A tyrosine on one of the target's helices marked this site, with a leucine nearby and polar loops beyond it. The target was a TrkA-N domain-containing protein from Clostridium, and the binder was an antibody Fv. All structures and effects described here came from computational prediction, and none was measured.

Target sequence: MYNAIIGTGIFTKLLIENFIESNKNIILISNKDDLEKFKNDTSIIKKSLDIKNSKLIRYEILSKNYSKTIIYTDNDMLTLMLAESLKDIDNIYAIFNSKSINKLVTSNCNCLFIDEIFKKYFNEEIL

Starting design: VH: QVQLVQSGAEVKKPGSSVKVSCKASGGDLSDLTIIWVRQAPGQGLEWMGRIPPYGDITNYAQKFQGRVTITADKSTTTAYMELSSLRSEDTAVYYCARMAVIGRVQVIVDWGQGTLVTVSS VL: DIQMTQSPSTLSASVGDRVTITCRASQSDERFFAWYQQKPGKAPKLLIYKASNLQSGVPSRFSGSGSGTEFTLTISSLQPDDFATYYCQQDWDGTITFGQGTKLEIK

The two are predicted to dock like this:
């Protein structure tokens, strides 16, 4: 059973690495241009879909048996749009770059905020 | 509540094609995913294909790939199933059904009344 | 390719009996596992979704359980209206598969 990663961002390679190290199967779903950056990665399956089309992504998630679905893009507004379109589906996780987007979230969210995680770690380990 | 009303029974000759319609009404139709399922006399249920609300990404059962075409007309909220190169084994009741999200998962919820297609020489 | 096998194919029972129908799948995802009832000349009717969730309007004598490769539908006290054919179903990787059916007959 595969885990889906929707979109790409600066931490996508690390996200993939963590899944692979945990012996988990991955499908990376993004625009064709995004996927070109991963063309030589033979450890994952890649699927080209227009991730700006939230209804298309919703159909993909509803028609497939993904174990977990992780939404992570360089654009927090795009990540929010996709998360909101999938908010009535189980096992959807959204990774945002900034906690400031949280004020726009209208539902319960399996949400991570990279800046908040970094701030906590910095406080605990350095300060 | 969504209701699905199908076109009437048809009698066809081997080698011909049939096109069954499925009109949806009532309820929220904005996220309308339709599947087609057939049932030969005295037999079980057999999935044929699925069409999502966008209509461009159909998924067909391997058995019917190449013979079945499923389409939708959003302006009339009607789905269609066309089966070509008919054989006597294609004699069945053809159902359309709607999938909806309940309990946070997609489930087959509403069924049409069925359309009997009889293929005989 | 998912193999789904229901047992038994035919079940004879009396009103008031507790009956159990089993469905075995070579691979499964209980999130997309459902049970349907079909009476002669009628479309199927959803009974159980997500393996164990009772659909609205379905009598509480119906229950579903299971995970992994084996799922069961149980009718705790059979009523005259329950004599029908029952199908398990799942949606796996975009492919919808039904079991072959279990005909529940009056003894």

Numbering runs sequentially along each chain. Binder residues are labelled VH or VL, and unlabelled residues belong to the target.

At the start, VH covered the helix around Y59 and L62, and its CDR-H3 reached the loop around D90. VL surrounded M1 and N65. Each step changed the template, meaning the best design so far.

## Step 1: VH D31V

VH D31, in CDR-H1, formed a salt bridge with R58 and was changed to valine. Following this change, the binder was predicted to bind less tightly, and the template stayed. No reliable pose emerged, but losing the partner for the arginine's positive charge was a plausible cost.

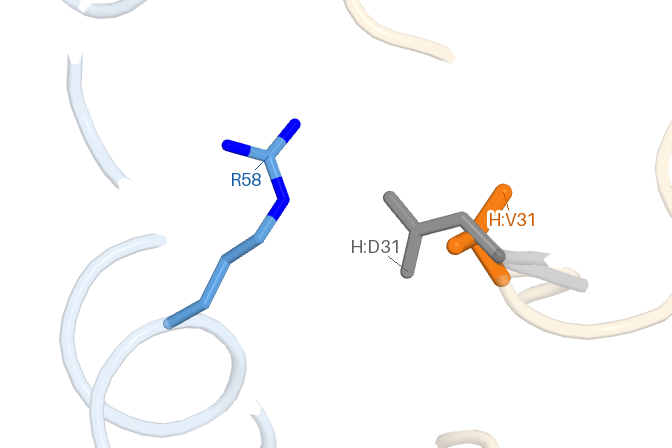
VH D31V is shown beside R58, with the old side chain gray, the new one orange and the target's residues blue. Only one of the repeated predictions is pictured each time, with dashes for its possible hydrogen bonds; the text follows the consensus of the predictions, so the two can differ.

## Step 2: VH R104Y

VH R104, in CDR-H3, lay against D88, I89 and D90, hydrogen-bonded to the backbone of K87 and I89, and made a salt bridge with D90. Against the template, the tyrosine variant lost on predicted affinity and was dropped. Its placement was uncertain. A bulky, neutral ring may have suited this acidic loop less well than a flexible cation.

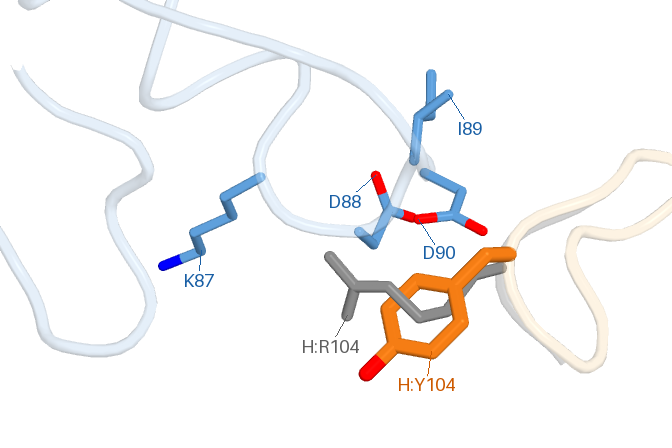
VH R104Y is shown with target residues K87, D88, I89 and D90.

## Step 3: VL F32T

VL F32, in CDR-L1, rested its ring against N65. The change to threonine was a computed regression from the template and was not kept. The new contacts could not be assigned, though a short, branched side chain probably could not fill the ring's space.

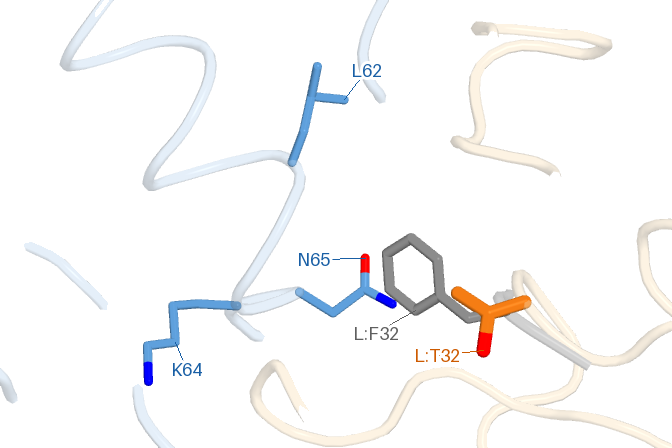
VL F32T is shown with target residues L62, K64 and N65.

## Step 4: VL F32E

The same ring beside N65 was next changed to glutamate. With VL F32E installed, the design was expected to be an inferior binder, so phenylalanine stayed. Again there was no dependable pose. Glutamate is longer than threonine, which suggested that the position needed aromatic or nonpolar bulk more than reach.

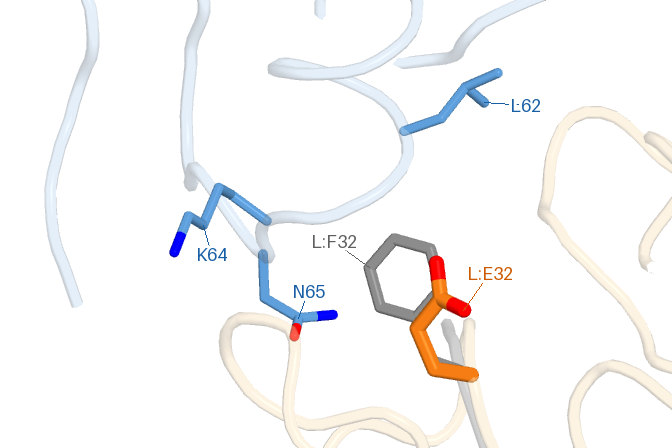
VL F32E is shown near L62, K64 and N65 of the target.

## Step 5: VH G103N and VL F32N

Asparagine replaced both VH G103, which grazed D90 from CDR-H3, and VL F32, the neighbour of N65. Following these changes, the binder was predicted to hold the target less tightly, and the pair was discarded. The complex could not be modelled with confidence. Losing the ring would fit the previous two steps, although the changes were not separated here.

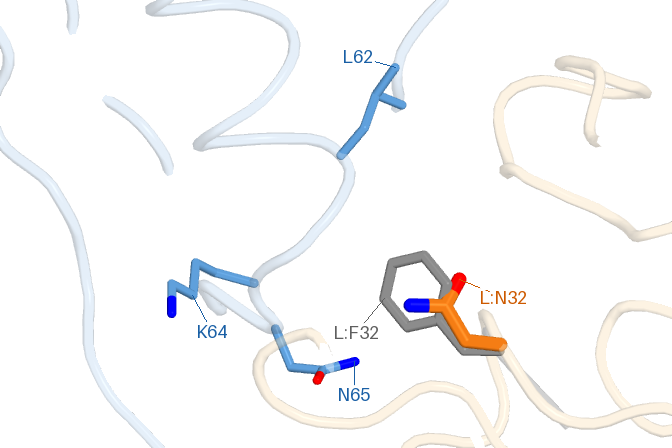
VL F32N is shown with target residues L62, K64 and N65.

## Step 6: VH D31G and VH V101Y

VH D31, the partner of R58, became glycine, while VH V101, which touched L62 from CDR-H3, became tyrosine. This variant lost to the template on modelled affinity and was set aside. With no trustworthy pose, a missing salt bridge and crowding near L62 both remained possible causes.

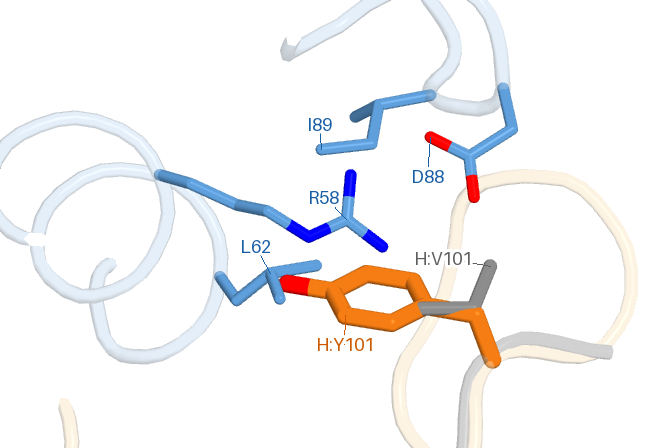
VH V101Y is laid onto the earlier design's pose, beside R58, L62, D88 and I89.

## Step 7: VL R31F

VL R31, in CDR-L1, hydrogen-bonded to the backbone of Y66. Changing it to phenylalanine was a predicted regression, and the template was retained. The variant's pose was unresolved, but a phenyl ring cannot donate that hydrogen bond and may have been a poor match for exposed backbone.

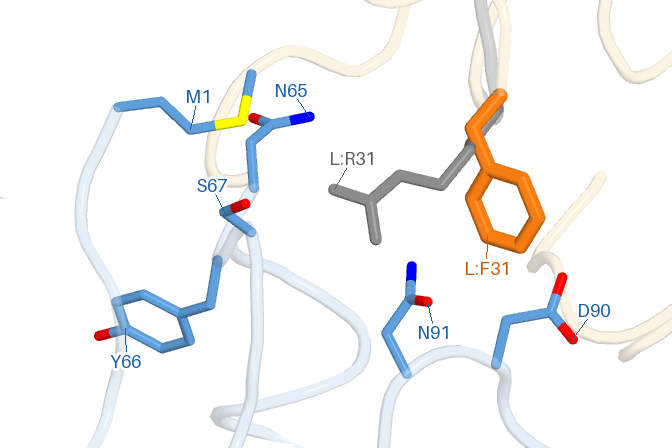
VL R31F is laid onto the earlier design's pose, near target residues including N65, Y66 and S67.

## Step 8: VH G103N and VL D91S

VH G103, at the edge of D90, again became asparagine. VL D91, in CDR-L3, whose backbone hydrogen-bonded to N65, became serine. With both installed, the design was predicted to be a superior binder and became the template.

VL S91 kept the backbone bond, VH N103 found no stable partner, and VL F32 lost its contact with N65. These contacts did not explain the gain. Removing a charge near N65 may have eased its burial, but neither change was tested alone.

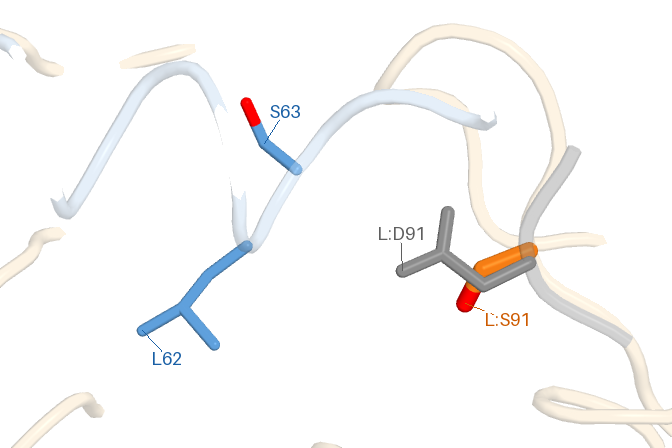
VL D91S is shown with target residues L62 and S63.

## Step 9: VL D29H and VL R31Y

In CDR-L1, VL D29 touched M1 and hydrogen-bonded to N65, while VL R31 bonded to the Y66 backbone. Following their changes to histidine and tyrosine, the binder was expected to bind far less tightly, and neither was kept. No pose was convincing. Swapping two charged residues for rings may have disrupted this polar patch.

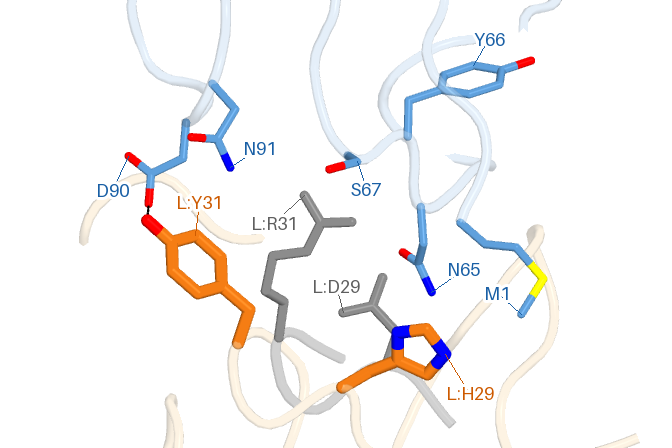
VL D29H and VL R31Y are shown with target residues including M1, N65, Y66 and S67.

## Step 10: VL D29N

VL D29, beside M1 and N65, was now changed alone to asparagine. Against the template, this variant lost heavily on predicted affinity and was rejected. It gave no reliable structure. Because asparagine preserves aspartate's size, the result pointed to the carboxylate itself, perhaps for its charge or its ability to accept hydrogen bonds at both oxygens.

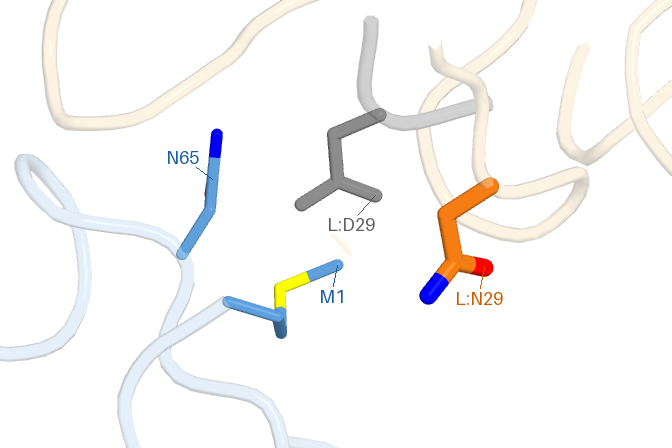
VL D29N is shown with target residues M1 and N65.

## Step 11: VH T33M and VH P52F

VH T33, in CDR-H1, had no lasting contact with the target, and VH P52, in CDR-H2, lay against Y59. Changing them to methionine and phenylalanine was a computed improvement, and the pair entered the template.

VH M33 now touched Y59, and VH F52 met both K55 and Y59. The larger nonpolar side chains probably buried more of the tyrosine, though the credit could not be divided between them.

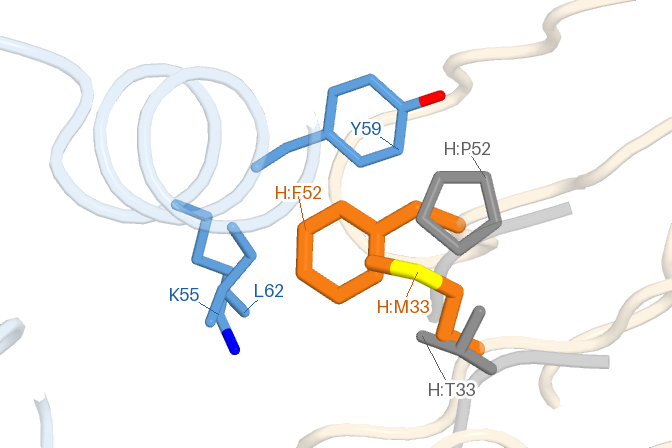
VH T33M and VH P52F are shown with target residues K55, Y59 and L62.

## Step 12: VH R104K and VL W92Y

VH R104 held the stretch from K87 to D90, by now also through a bond between its backbone and that of D90. VL W92, in CDR-L3, covered M1 and N65. With lysine and tyrosine installed respectively, the design was modelled as an inferior binder, and the template stood.

Neither new residue kept a steady contact, and the pose shifted. VH I57 left L56, VH V101 left L62, and VL D93 lost its salt bridge with K64. One or both of these conservative changes apparently unsettled the wider interface.

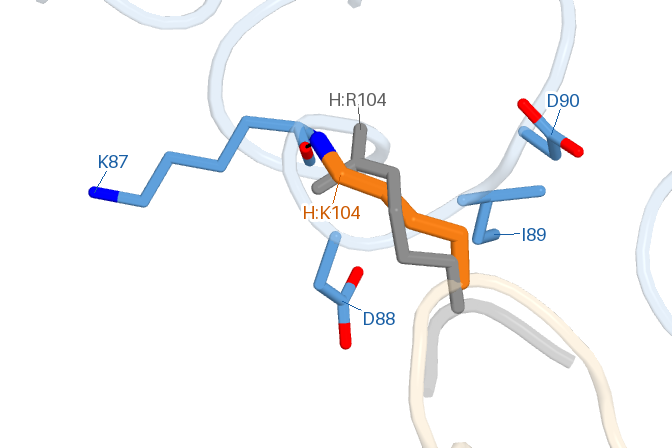
VH R104K is shown with target residues K87, D88, I89 and D90.

## Step 13: VH R104G

Glycine next replaced VH R104, removing the side chain that lay along the acidic loop and paired with D90. Following this change, the binder was predicted to bind more tightly, and it became the template.

VH G104 kept the bond between its backbone and that of D90. VH R50 gained a hydrogen bond to the S63 backbone, and VH F52 reached L62 and S63. Meanwhile, VL D29 lost its bond to N65, VL R31 its bond to Y66, and VL W92 its contact with N65. Unlike tyrosine or lysine, glycine may have given VH room to settle against the helix, outweighing those losses.

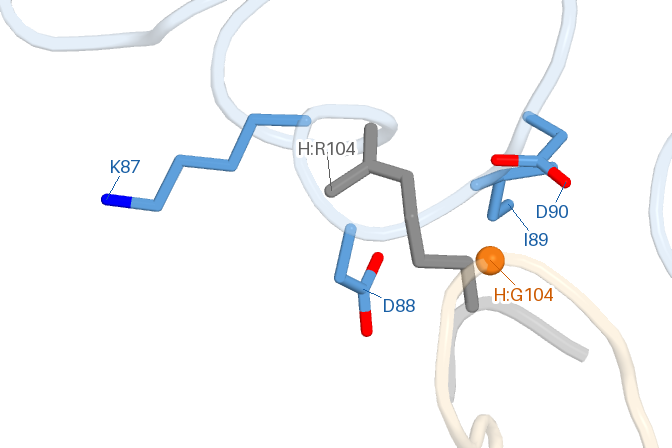
VH R104G is shown beside target residues K87 to D90.

## Step 14: VH F52N and VL D29Y

VH F52, which spanned Y59, L62 and S63, became asparagine, and VL D29, which touched M1, became tyrosine. Against the template, the variant lost by a wide margin on predicted affinity and was dropped.

VH N52 reached only Y59, while VL Y29 still met M1. Hydrogen bonds from VH R50 to S63, VH Q106 to L62 and VL S91 to N65 disappeared, although VL R31 regained the Y66 backbone. Thinner packing on the helix, loss of the carboxylate, or both could have been responsible.

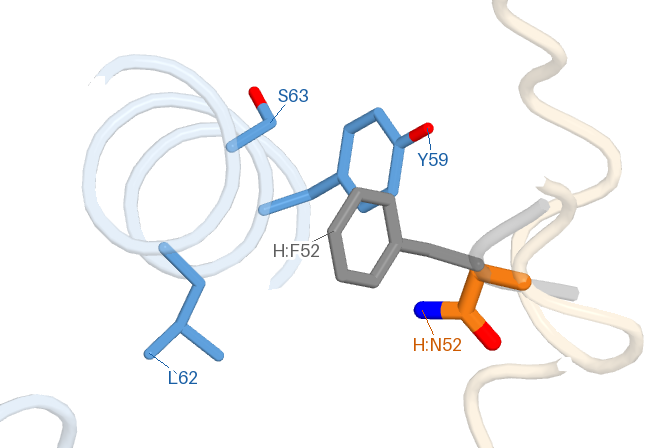
VH F52N is shown with target residues Y59, L62 and S63.

## What the predictions favored

The best design came from step 13 and was predicted to bind far better than the start. It carried VH T33M, VH P52F, VH G103N, VH R104G and VL D91S, and its interface was modelled with confidence.

Final design: VH: QVQLVQSGAEVKKPGSSVKVSCKASGGDLSDLMIIWVRQAPGQGLEWMGRIFPYGDITNYAQKFQGRVTITADKSTTTAYMELSSLRSEDTAVYYCARMAVINGVQVIVDWGQGTLVTVSS VL: DIQMTQSPSTLSASVGDRVTITCRASQSDERFFAWYQQKPGKAPKLLIYKASNLQSGVPSRFSGSGSGTEFTLTISSLQPDDFATYYCQQSWDGTITFGQGTKLEIK

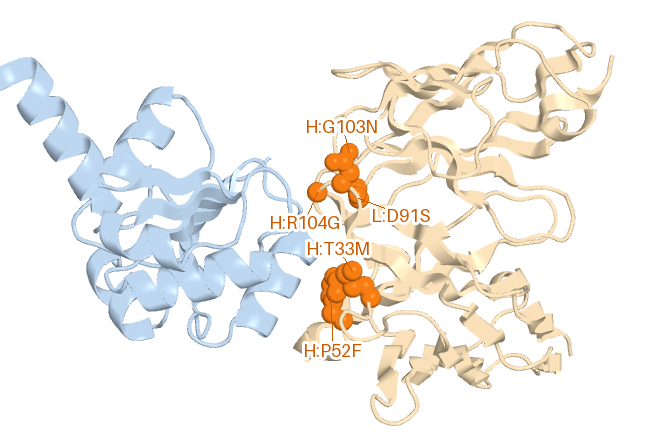
The whole final complex is shown with the target pale blue, the binder pale orange and the side chains that differ from the start as orange spheres.

On the helix, the predictions favored broad nonpolar cover, with VH M33, VH F52 and VH I57 around Y59 and a compact VH V101 against L62. VH R50 and VH Q106 added hydrogen bonds to the target backbone. An acid was preferred at VH 31, where it paired with R58 and bonded to Y59 despite lying near D88.

At the D90 loop, glycine was favored at VH 104 and bonded through its backbone, while VL K50 supplied the salt bridge. Around M1, N65 and S67, the favored arrangement had aspartate at VL 29, arginine at VL 31 and phenylalanine at VL 32, which finally touched both M1 and N65. Serine at VL 91 and tryptophan at VL 92 completed it, though both were tested only in paired changes.

The predictions argued against polar replacements for VL F32, against the rings tried at VH 104 and VL 31, and most strongly against giving up the carboxylate of VL D29.